Changing a nanobody against a VapC family toxin

The surface this nanobody covered was a mostly helical face of a VapC family toxin from Anabaena, where hydrophobic side chains lie among charged residues and short loops. All structures here were computed, and the effect of each change was inferred from a model's assessment of the interface, not measured.

Target sequence: MKSEIIIDTSPLVAFIDKSDNFHEWTVEKWKNSRPPLFTCEAVIAESGFLLQNVHGGESAILSLLEAEVIKIPFNLSEEVTVIKQLMQQYQFPCL

Starting nanobody: EVQLVESGGGLVQAGGSLRLSCAASGFTLDDDFVYWYRQAPGKEREWVAAIYPDGITDYADSVKGRFTISRDNSKNTVYLQMNSLKPEDTAVYYCNVLDIYSDDGPKFYWGQGTQVTVSS

Numbering runs sequentially along each chain, without an antibody scheme. Changes always refer to the binder. At the start, its CDR1 lay against target F15, V27, W30, P35 and V69, and its CDR2 met target K31. CDR3 reached from target F15 and K18 across to A60, S63 and L64.

The first variant combined Y52R in CDR2, where tyrosine rested on target K31, with F108W in CDR3, where phenylalanine touched target S63. The predicted consequence was much weaker binding, and the starting design remained the working design. No reliable pose emerged. Arginine may have been repelled by the lysine, or tryptophan may have been too bulky.

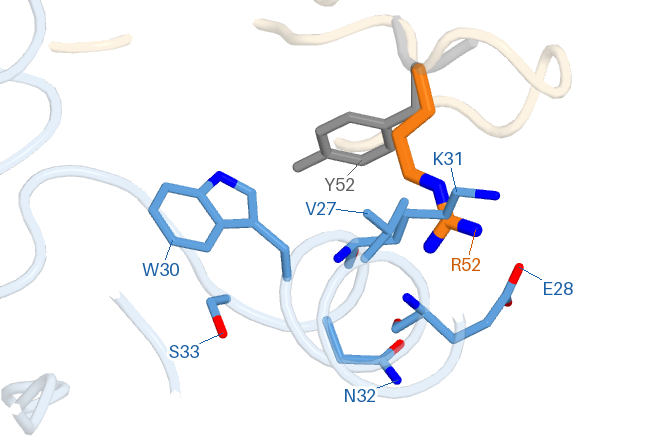
Y52R laid onto the starting pose near target E28, W30 and K31, with the old side chain gray, the new one orange and target residues blue. Dashes in these pictures mark polar contacts in a single prediction; a bond that most other predictions lack is treated as absent in the text.

Next came I100L and F108S in CDR3, replacing residues that touched target F15 and S63, respectively. The modelled effect on binding was favorable, and this became the working design. Binder L100 reached target A60 and L64 as well as F15, S108 still touched target S63, and framework R45 gained a salt bridge to target E68. Leucine's different branching may have suited the hydrophobic patch, though neither change was tried alone.

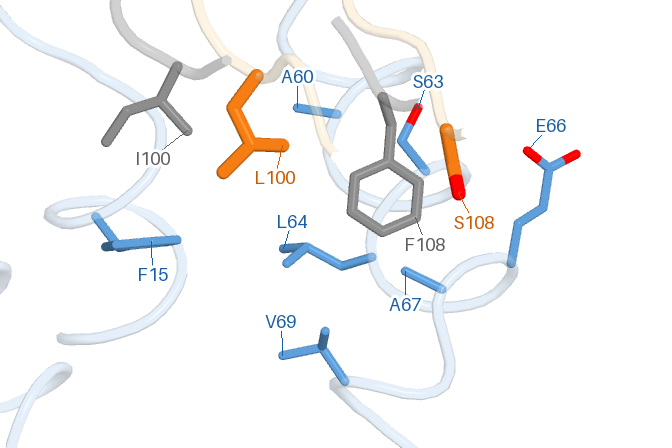
I100L and F108S near target F15, A60, S63 and L64.

N96R and Y101A altered two more CDR3 residues. The asparagine lay on target A67, while the tyrosine touched target I16, K18 and H23 and hydrogen-bonded to the backbone of F15. This variant was expected to be far less able to bind and was set aside. The binder sat differently, with R96 bonding to the backbone of target A67 and E68 and A101 only grazing target K31. Either the long arginine or the lost tyrosine contacts could have prompted the shift.

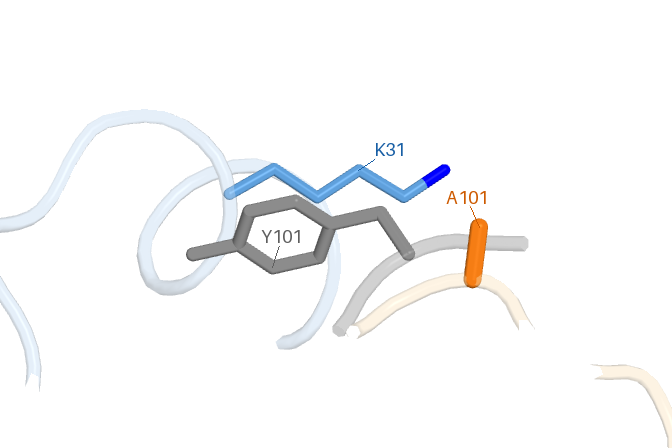
Y101A near target K31, with the earlier binder laid onto the new pose.

D54Y replaced a CDR2 aspartate that formed a salt bridge with target K31, close to the like-charged E28. It came with L98I in CDR3, where leucine touched target S63 and A67. The variant was predicted to be a much worse binder than the working design and was dropped. The model found no dependable pose. Tyrosine cannot form that salt bridge, and isoleucine branches nearer the backbone, so either might have spoiled the fit.

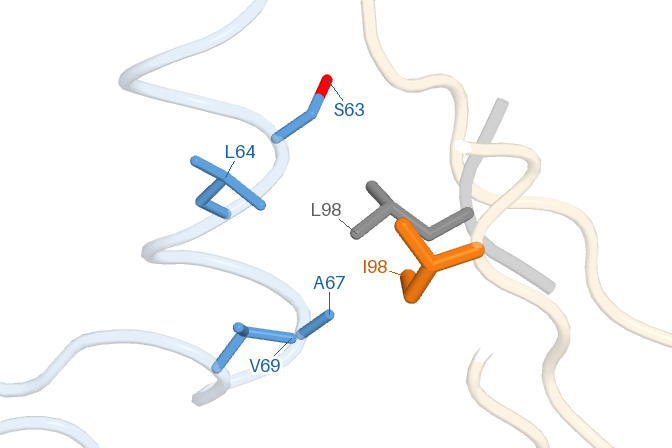
L98I near target S63, L64, A67 and V69.

P106I changed a CDR3 proline that lay over target G56, S59 and A60, with a backbone hydrogen bond to S63. Predicted binding improved, and the change was carried forward. Isoleucine kept that bond and packed against target F15, I16, A60, S63 and L64. The larger nonpolar side chain probably filled hydrophobic space that proline could not reach.

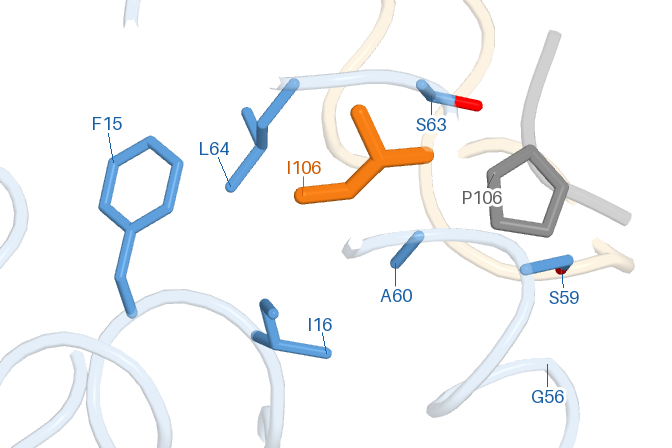
P106I among target F15, I16, A60, S63 and L64.

D58N in CDR2 replaced an aspartate salt-bridged to target R34, and Y101Q replaced the tyrosine then touching target K18 and hydrogen-bonding to H23. The computed effect was favorable, and both joined the working design. Binder N58 bonded to the backbone of target S33, while Q101 only brushed target K18. Elsewhere, binder Y35 regained an earlier hydrogen bond to target W30, and I56 met target K31. A better overall seating may have outweighed the lost contacts, but the credit could not be divided.

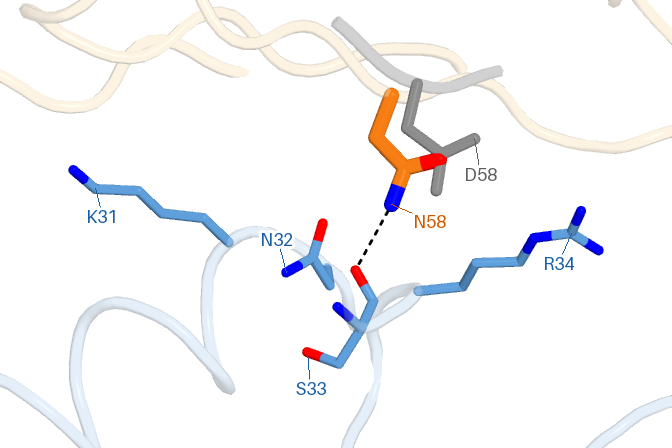
D58N beside target S33 and R34.

Q101D then changed the glutamine that skimmed target K18. The variant was expected to bind about as well and was not adopted. Aspartate formed a salt bridge with that lysine, while binder L98 lost contact with target A67 and V69. An ion pair may gain little if both partners must give up water to form it.

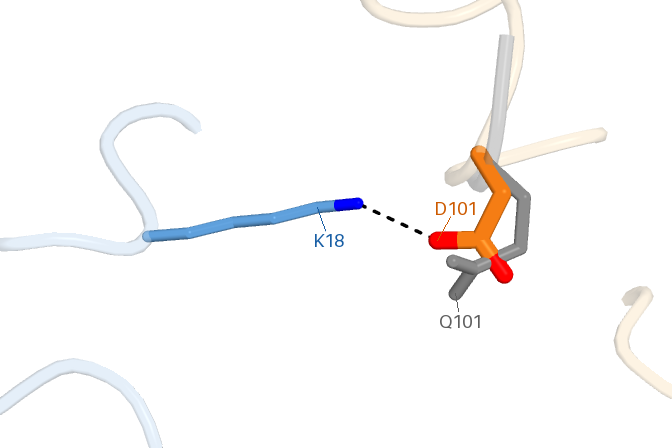
Q101D beside target K18.

Q101D was tried again alongside D54G, at the aspartate paired with target K31. This variant was predicted to bind worse than the working design and was discarded. Binder G54 made no lasting contact, and D101 hardly reached target K18. Since Q101D alone had been neutral, the lost bridge to K31 was the likelier cause.

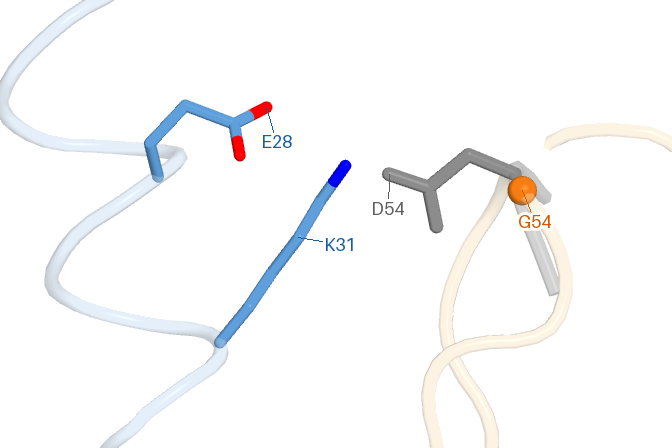
D54G near target E28 and K31.

Y52E and D54E placed glutamates at two CDR2 positions that touched target K31. Predicted binding worsened sharply, and neither was kept. Binder E52 still touched the lysine and E54 still bridged to it, but binder F33 lost target F15 and Y35 lost its bond to target W30. Added negative charge near target E28, or the longer reach of E54, may have displaced the neighboring CDR1.

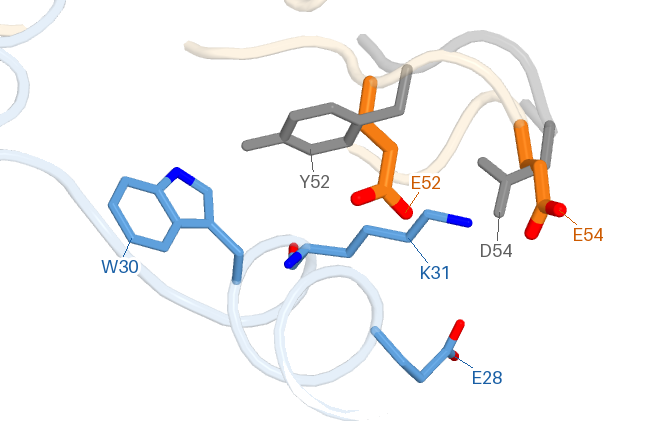
Y52E and D54E near target E28, W30 and K31.

D54G was next made alone, again replacing the charged partner of target K31. Its modelled effect was detrimental, so aspartate stayed. Glycine had no persistent contact with the target. This suggested that the salt bridge was worth having despite the nearby target E28, although added loop flexibility could also have contributed.

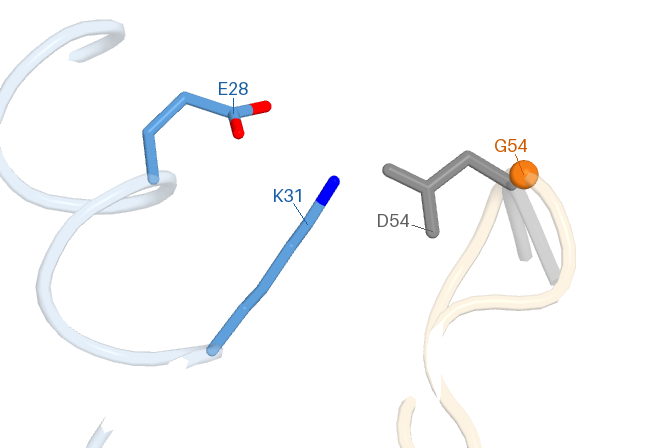
D54G alone, beside target E28 and K31.

Y35R changed the CDR1 tyrosine that bonded to target W30 and lay on P35 and V69, while D54N changed the aspartate facing target K31. The variant was expected to be far less able to bind and was abandoned. No trustworthy pose was found. A charge against that largely nonpolar surface was plausibly costly, on top of neutralizing position 54.

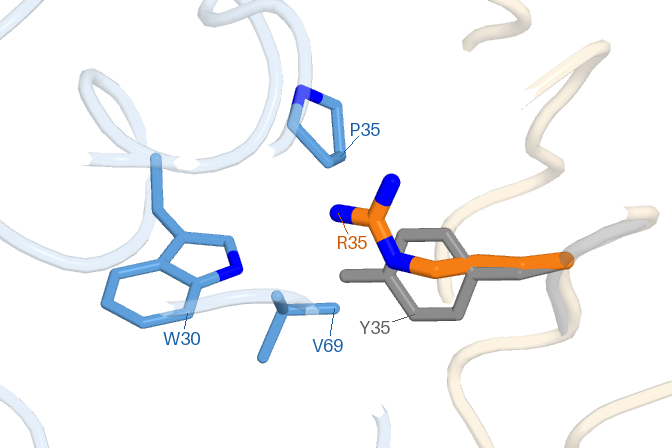
Y35R laid onto the working design's pose near target W30, P35 and V69.

Y52S and S108Q replaced residues touching target K31 and S63, respectively. The variant was predicted to be about as good a binder as the working design, which was retained. Binder S52 still touched target K31, and Q108 extended to target E66 and A67, but binder F33 lost target F15. Gains and losses may have cancelled, and the ring at position 52 seemed dispensable in this pairing.

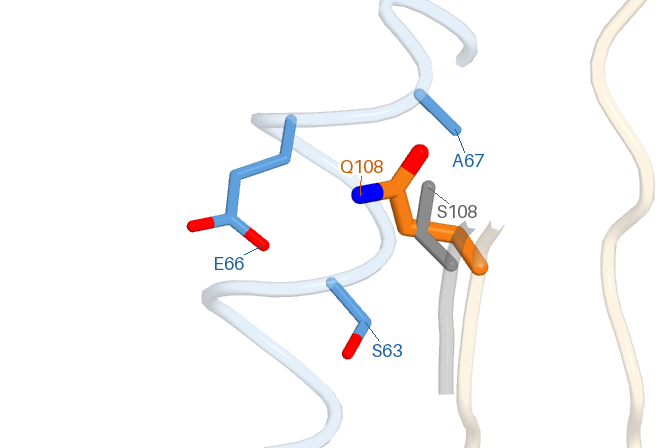
S108Q beside target S63, E66 and A67.

D30S changed a CDR1 aspartate that had no regular contact with the target. Predicted binding held, and the change was not taken up. Serine made no lasting contact either, as expected for a position outside the interface.

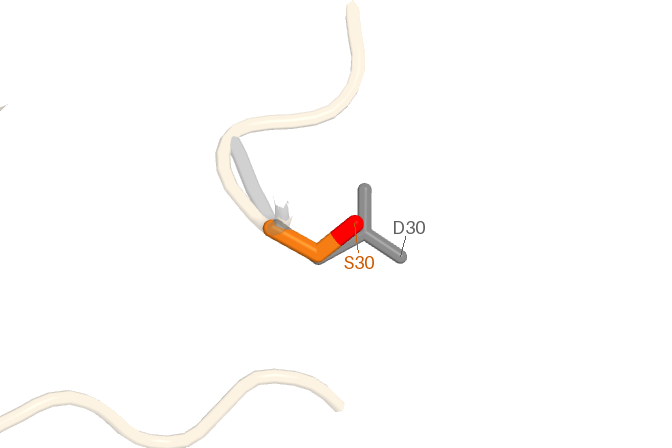
D30S, with no target residue close enough to be drawn.

N96H and L98K altered the asparagine on target A67 and the leucine on target L64, A67 and V69. The computed effect was strongly detrimental, and both were rejected. The model could not place the binder with confidence. Burying lysine's charge among hydrophobic residues was a likely problem, though histidine may also have crowded the site.

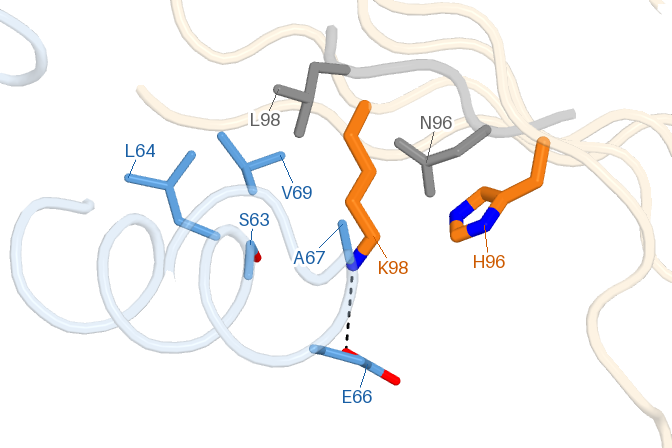
N96H and L98K near target L64, A67 and V69.

G105Y and K107H changed CDR3 residues in only light contact, the glycine with target H55 and G56 and the lysine with target S63. The variant was expected to be much less able to bind and was left behind. Binder Y105 packed on target G56 and S59, and H107 still only grazed S63. Binder D103 lost its backbone bond to target H55, and Y35 its bond to target W30. The loop may have needed glycine's small size or backbone freedom.

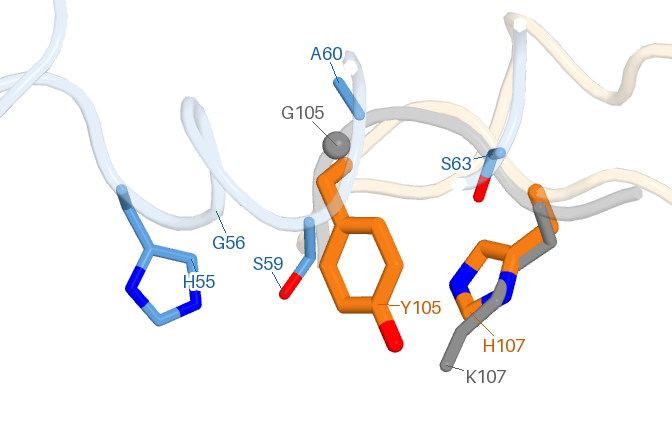
G105Y and K107H near target H55, G56, S59 and S63.

D103E replaced the aspartate whose backbone bonded to target H55, and G105I replaced the glycine beside target H55 and G56. This variant was predicted to bind far worse than the working design and was not kept. Binder I105 touched target H55, but E103 lost contact, D104 lost its backbone bond to target S59, and I106 left target S63 and L64. A bulky residue at 105 again seemed to disturb the loop, although it was never tested alone.

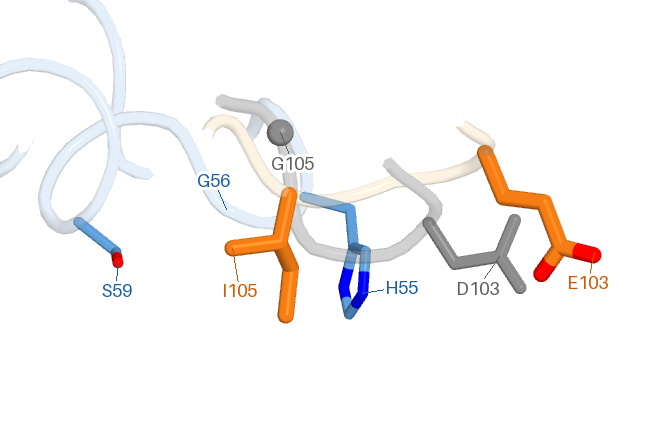
D103E and G105I near target H55, G56 and S59.

The best design overall carried D58N, I100L, Y101Q, P106I and F108S. It was predicted to bind far better than the start, with a confidently modelled interface.

Final nanobody: EVQLVESGGGLVQAGGSLRLSCAASGFTLDDDFVYWYRQAPGKEREWVAAIYPDGITNYADSVKGRFTISRDNSKNTVYLQMNSLKPEDTAVYYCNVLDLQSDDGIKSYWGQGTQVTVSS

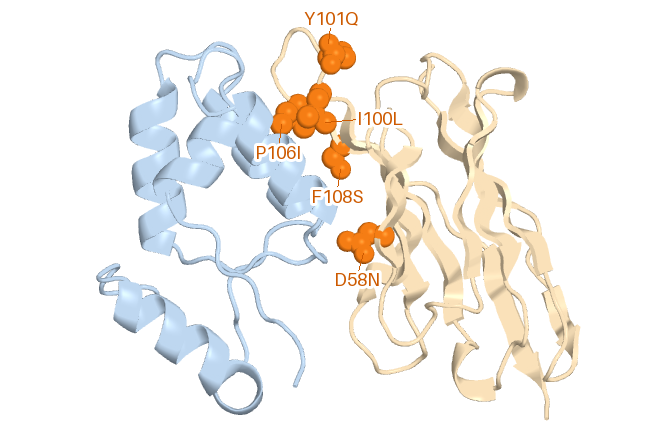
The final complex, with the target pale blue, the binder pale orange and side chains that differ from the start shown as orange spheres.

The predictions favor covering the target's hydrophobic F15, A60, L64, A67 and V69 with aliphatic side chains at binder positions 98, 100 and 106, with isoleucine at 106 the best-supported gain. The favored design also holds aromatic F33 and Y35 against target W30 and aspartate 54 against target K31. Its framework residues E44, R45 and D61 pair with target K71, E68 and R34, though these were never varied.

Polar side chains appear to suit binder positions 58, 101 and 108, and position 30 seems tolerant. The predictions argue against removing aspartate 54. Less firmly, because the changes came in pairs, they disfavor positive charge at 35, 96 or 98, either charge at 52, and bulk in place of glycine 105, where the loop's backbone lies close to target H55 and S59.